Engineer: A tryptophan sits in a loop of this target, a PaaI family thioesterase from an Acidobacteriota bacterium, near a helix and a strand edge.

The target sequence is MPSVPSASPAVSFPDCYVCGAANERGLHVMFSEHPAGGARAEYAARPEHVGWPEVIHGGLLFTLMDEAVAWAVIYAGLHGVTAKAEVRFREPARVGMKLVIRGWLVDPGRRLVRARAEAREGGEDGRVVAEMDAVMAITRG

The starting 75-residue minibinder is GRRRRRVVVPAETGDGPEIVEVELLDAPDEIIRQLREQLRRLPDPESRRELLIQAAAAAAQLIPDGRVTVTVRRA

Co-folded model of the target and the binder:
Amino acid sequence: MPSVPSASPAVSFPDCYVCGAANERGLHVMFSEHPAGGARAEYAARPEHVGWPEVIHGGLLFTLMDEAVAWAVIYAGLHGVTAKAEVRFREPARVGMKLVIRGWLVDPGRRLVRARAEAREGGEDGRVVAEMDAVMAITRG
Amino acid sequence: GRRRRRVVVPAETGDGPEIVEVELLDAPDEIIRQLREQLRRLPDPESRRELLIQAAAAAAQLIPDGRVTVTVRRA
């Protein structure tokens, strides 16, 4: 799993599988800060991302949501790593589907912070395809 | 209730040794057996975490209301 990036604008993750611009085989999914807090990205399901026939690999959905909570931590001005994550797969994500991935912090804390993520079909109000509950371990640097 | 099945492996990251645990809710015995067999074939401690999570998440997609929990802690 990628580490939570530094808050410094000079730090980049060019080889990151999810967001890295220099990773030719990466997803190139770019997160931005959501107006209501947390992180948001769009992801279009491609044929090369399948696990089971015509279904987007569950590990990929896990990775997208883990990245979302990581960015939510960064946007909150924190530095941390994922200590625990539970993912629930609600519906299959199929090739051709567009997903909106959101991640956000739920409970404040000093050392451990709870976060959630969702992958939804079509938009932020769409059908939940997968969701994550995470515990983020905040590092002090 | 619902039955929890666990697979625990040592792994190695850039931050040092760790223990990775995945837990699958209501996973059939065959799925757990296949997951453990895949892990025995992995010689590199450095790739175990990523591959375990990928395999376990894919397995969870086959389970109705499938859930996978990943816990990572320092060894």

How do they meet?

Analyst: The binder's second helix lies against target W52, G58, F62 and F89, while its third strand pairs with target residues 83 to 87. All structures and binding outcomes here are computed estimates, and none has been measured.

Engineer: Take binder changes A55→Q, A58→H and V72→I. A55 has no steady contact, A58 packs against target W52 and bonds to it through the backbone, and V72 pairs with target A83.

Analyst: This step is predicted to boost binding and becomes the parent sequence. H58 adds a hydrogen bond to W52 and reaches target G51 and H57, while Q55 and I72 add no contacts. Better coverage of the loop may explain it, though no change is isolated.

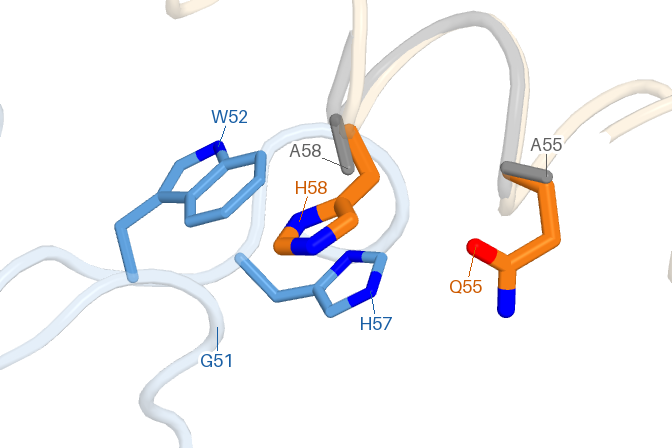
A58→H and A55→Q near target G51, W52 and H57, with old side chains gray, new ones orange and target residues blue. Here and below, any dashes link polar atoms that lie close in one sampled model; the text follows the consensus of the predictions, so the two can differ.

Engineer: What about R5→P and Q54→F? R5 has no steady partner; Q54 touches target G59 and hydrogen-bonds to T63.

Analyst: Predicted affinity is about level, so the parent stays. F54 lies against target H57, G59 and L60, perhaps offsetting the lost bond.

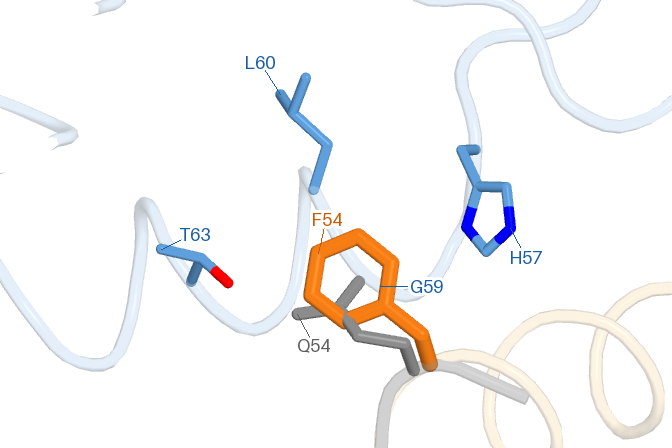
Q54→F beside target H57, G59, L60 and T63.

Engineer: And L62→I, G66→D and I72→H? L62 touches target W52; G66 and I72 make backbone bonds to target F89 and A83.

Analyst: Predicted affinity is far lower. I62 and H72 keep those contacts, but D66 loses its bond, and binder H58 loses its added bond to W52. The binder's loop may need glycine's flexibility.

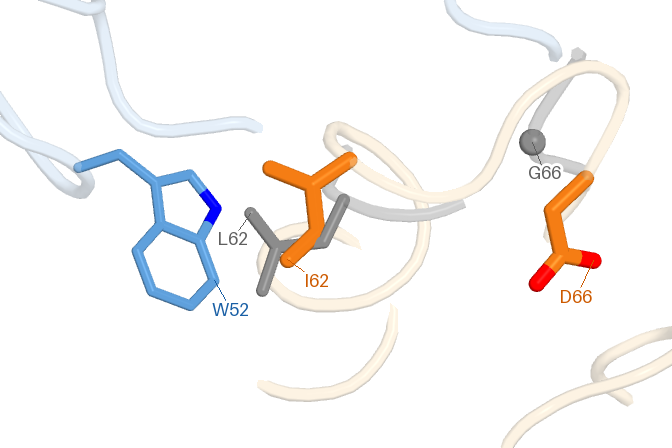
G66→D and L62→I, with target W52.

Engineer: Consider A57→G, L62→A and V70→Q. A57 rests on target G58 and F89, L62 on W52, and V70 on F62 while pairing with A85.

Analyst: They are predicted to diminish binding sharply. G57 only grazes the target and H58's added bond goes, though A62 and Q70 keep their contacts. Glycine may loosen the helix, and glutamine probably suits an aromatic neighbor poorly.

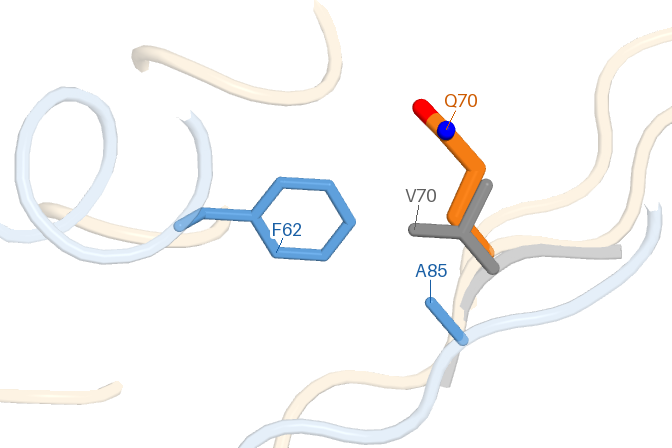
V70→Q beside target F62 and A85.

Engineer: Suppose L62→I comes with D65→N. L62 touches target W52, and D65 forms a salt bridge with target R88.

Analyst: The pair is predicted to be tolerated, without displacing the parent. I62 still meets W52 and N65 has no steady partner, so the bridge looks dispensable.

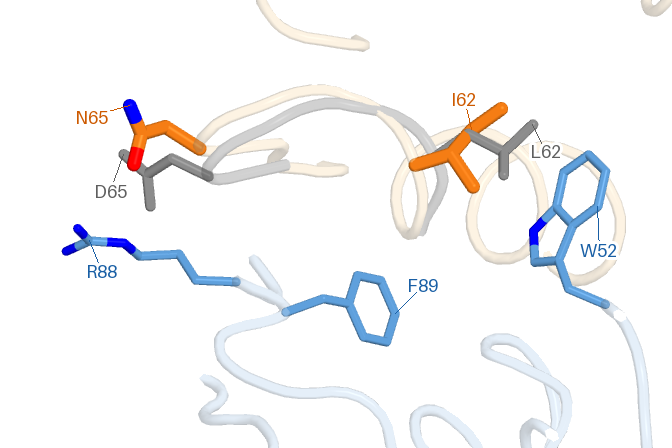
L62→I and D65→N near target W52, R88 and F89.

Engineer: How about Q54→L, R67→N and I72→R? Q54 bonds to target T63, R67 touches R88 and forms a salt bridge with E86, and I72 pairs with A83.

Analyst: Predicted affinity falls steeply. L54 touches target H57 and G59 but loses T63, N67 only hydrogen-bonds and packs with E86, and R72 stays paired. H58's added bond also goes, so the polar losses may accumulate.

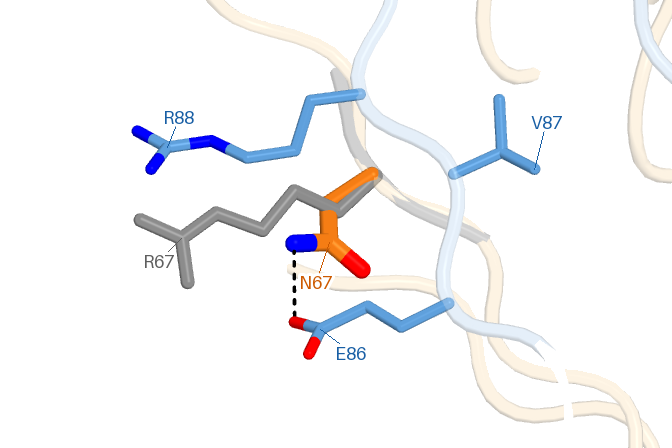
R67→N beside target E86, V87 and R88.

Engineer: Take A57→I, T69→V and I72→M. A57 meets target G58 and F89, T69 touches K84 and bonds to E86, and I72 pairs with A83.

Analyst: This is predicted to be severely damaging. No reliable bound arrangement emerges; isoleucine may be too bulky where alanine fits.

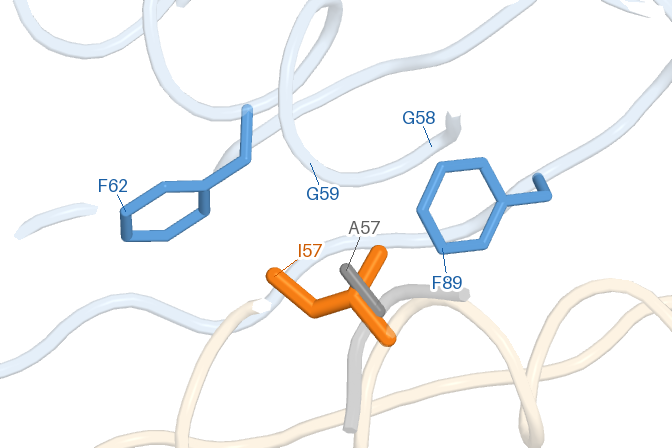
A57→I near target G58, G59, F62 and F89.

Engineer: And A60→K with T69→E? A60 lies on target F89, and T69 on K84 and E86.

Analyst: Predicted affinity is much lower, and the binder's placement is uncertain. Lysine could crowd F89, and glutamate could repel E86.

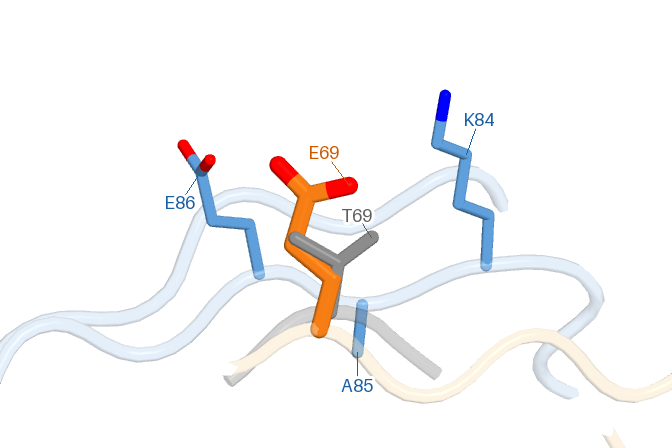
T69→E overlaid on the parent's pose, with target K84, A85 and E86.

Engineer: What of A57→V and G66→D? A57 sits against target G58 and F89, and G66 bonds to F89's backbone.

Analyst: They are predicted to diminish binding greatly, leaving no dependable model of the complex. Both enlarge small residues beside F89, so either could be responsible.

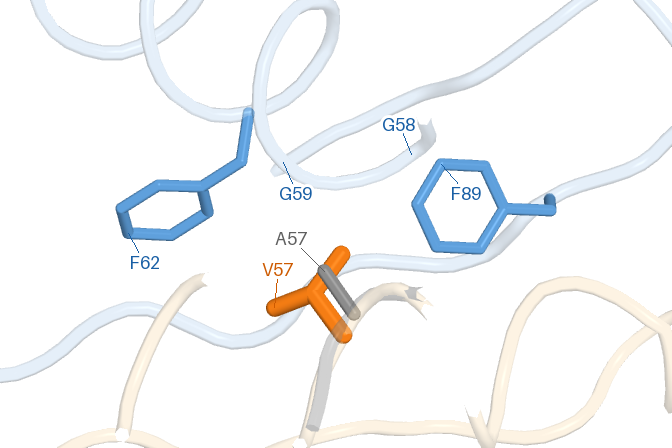
A57→V near target G58, G59, F62 and F89.

Engineer: Now T69→R and I72→M, where T69 touches target K84 and bonds to E86, and I72 pairs with A83.

Analyst: Predicted affinity is lower. R69 gains a salt bridge with E86 but approaches the positive K84, while M72 adds contact with target T82. Those neighboring opposite charges may favor a neutral partner.

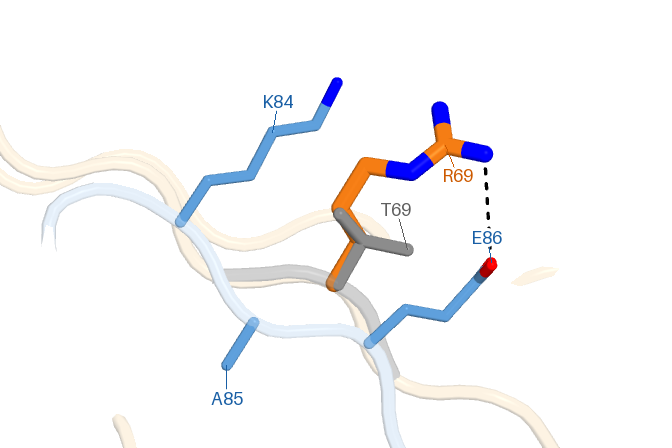
T69→R beside target K84, A85 and E86.

Engineer: Consider A60→Y, T71→E and I72→F. A60 touches target F89, T71 brushes A83 and K84, and I72 pairs with A83.

Analyst: The step is predicted to be very damaging, with no convincing docked structure. Tyrosine may not fit beside F89, but the cause is unresolved.

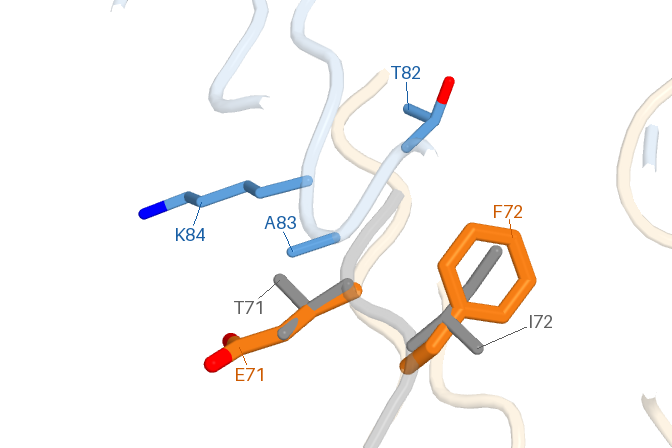
I72→F and T71→E near target T82, A83 and K84.

Engineer: How do Q61→D and V68→I fare? Q61 touches target W52, G58 and F89 and bonds to the backbone of I56 and G58; V68 pairs with V87.

Analyst: They are predicted to diminish binding. I68 adds contact with target F62, but D61 loses W52 and the bonds. Aspartate is shorter and cannot donate hydrogen bonds as glutamine does, a likely cause.

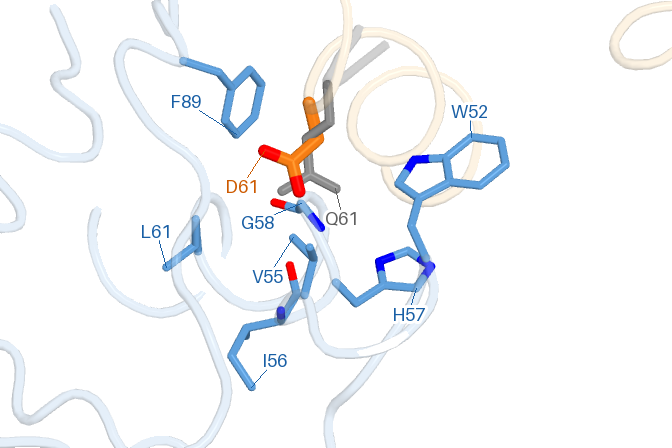
Q61→D among target W52, V55, I56, H57, G58, L61 and F89.

Engineer: What about Q54→N, H58→Q and I72→Y? Q54 bonds to target T63, H58 meets G51, W52 and H57, and I72 pairs with A83.

Analyst: Predicted affinity drops. N54 loses T63, Q58 switches its side-chain bond from W52 to H57, and Y72 packs against target T82 and A83. Glutamine may replace histidine's ring imperfectly.

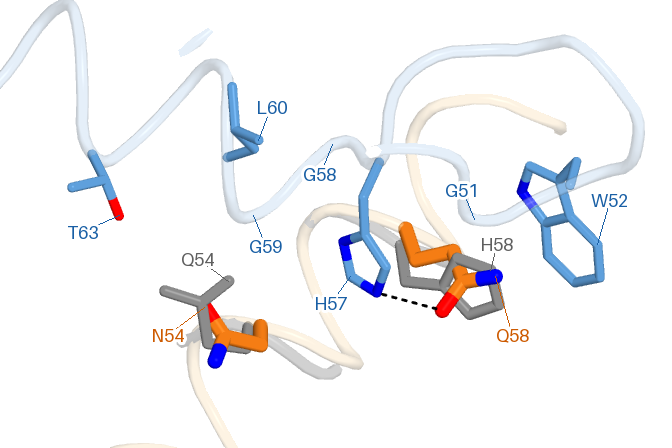
H58→Q and Q54→N near target G51, W52, H57, G58, G59, L60 and T63.

Engineer: And A57→H with V68→Y? A57 touches target G58 and F89; V68 pairs with V87.

Analyst: Predicted affinity plunges, and no trustworthy pose remains. Both rings may crowd the closely fitted interface.

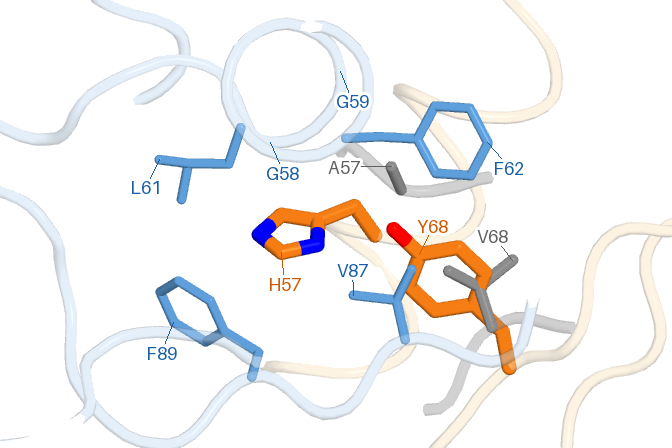
A57→H and V68→Y near target G58, G59, L61, F62, V87 and F89.

Engineer: Take L62→V and D65→S, at the contact with target W52 and the bridge to R88.

Analyst: Predicted binding is essentially unchanged, and the parent stands. V62 still touches W52 while S65 hardly reaches R88, again suggesting an optional bridge.

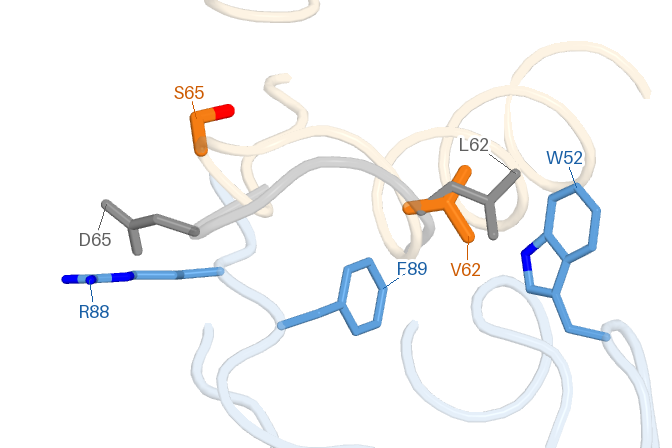
L62→V and D65→S near target W52, R88 and F89.

Engineer: What of Q54→Y, Q61→F and V70→Y? Q54 bonds to target T63, Q61 to I56 and G58, and V70 touches F62.

Analyst: They are predicted to be highly damaging, with no credible placement. The added bulk and the removal of Q61's amide are plausible causes.

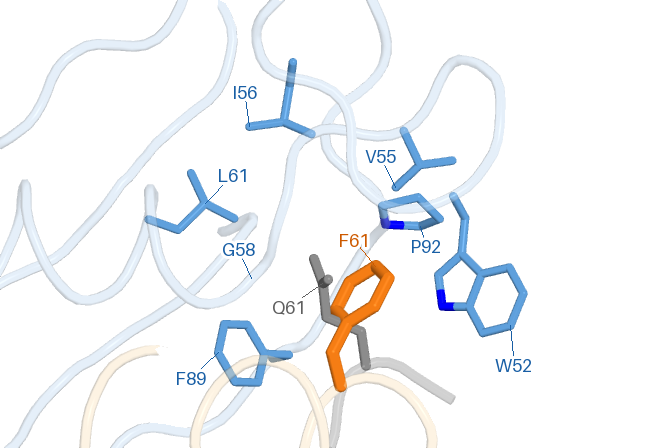
Q61→F among target W52, V55, I56, G58, L61, F89 and P92.

Engineer: Consider T13→S and L62→N. T13 has no steady contact, and L62 touches target W52.

Analyst: This is predicted to be advantageous and becomes the parent sequence. S13 stays unengaged, N62 still touches W52, and H58 loses its added bond to W52. The contacts don't explain the gain, but that bond appears inessential.

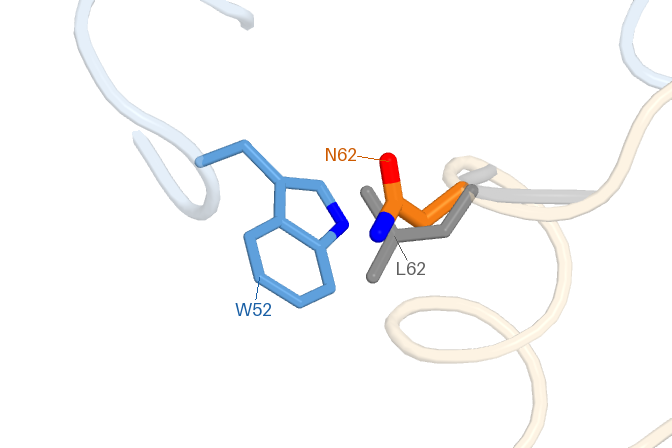
L62→N beside target W52.

Engineer: And D15→N with R49→K? Neither original residue touches the target steadily.

Analyst: Predicted affinity holds steady, so neither is kept. N15 just brushes target V81 and K49 has no steady partner, probably leaving the interface much the same.

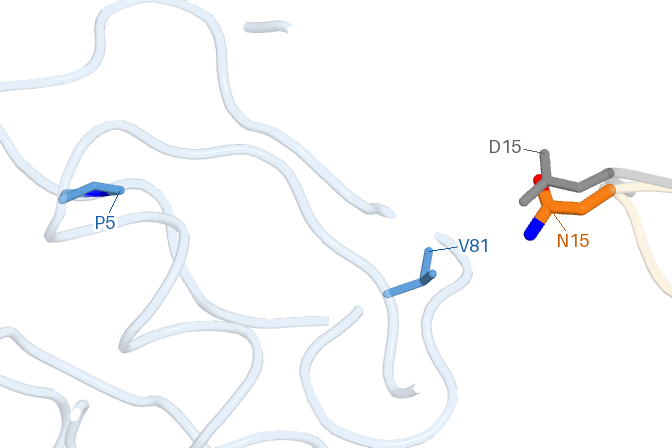
D15→N near target P5 and V81.

Engineer: How about Q61→F and V68→A? Q61 bonds to target I56 and G58, and V68 pairs with V87.

Analyst: Predicted affinity is far lower. The binder shifts: F61 meets target V55, F89, E91 and P92, A68 loses its pairing, and binder V70 pairs with V87 instead. Binder Q54 trades target G59 and T63 for H57. Losing Q61's anchoring may let the strand slip.

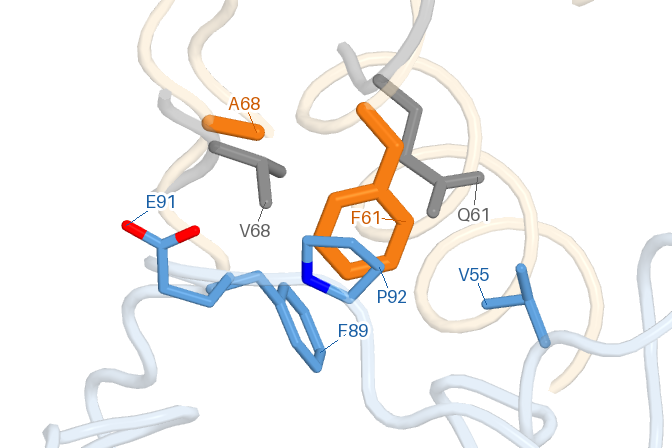
Q61→F and V68→A, with the old binder overlaid on the new pose, near target V55, F89, E91 and P92.

Engineer: Which design comes out best?

Analyst: The one carrying T13→S, A55→Q, A58→H, L62→N and V72→I. Its modelled interface is confident, and its predicted affinity exceeds the starting design's.

Its sequence is GRRRRRVVVPAESGDGPEIVEVELLDAPDEIIRQLREQLRRLPDPESRRELLIQQAAHAAQNIPDGRVTVTIRRA

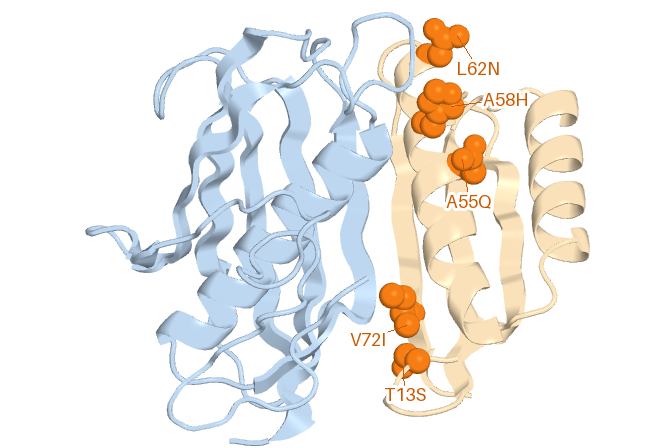
The final complex, with target pale blue, binder pale orange and side chains differing from the start as orange spheres.

Engineer: So what does this target want?

Analyst: The predictions favor a close-fitting helix beside a paired strand. On the binder's helix, they favor alanines at 57 and 60 against target F89, Q61 bonding to the backbone of target I56 and G58, and H58 against the W52 loop. Position 62 accepts several side chains, with asparagine in the best design.

Further along, they favor G66 bonding to target F89, valines at 68 and 70, neutral T69 facing target K84 and E86, and I72 paired with target A83. Binder I53 and V70 cover target F62, while D65's salt bridge seems optional.

They disfavor bulk at 57 or 60, charge at 69, and replacing Q61 or G66. Those changes all come in combinations, so each one's share remains an inference.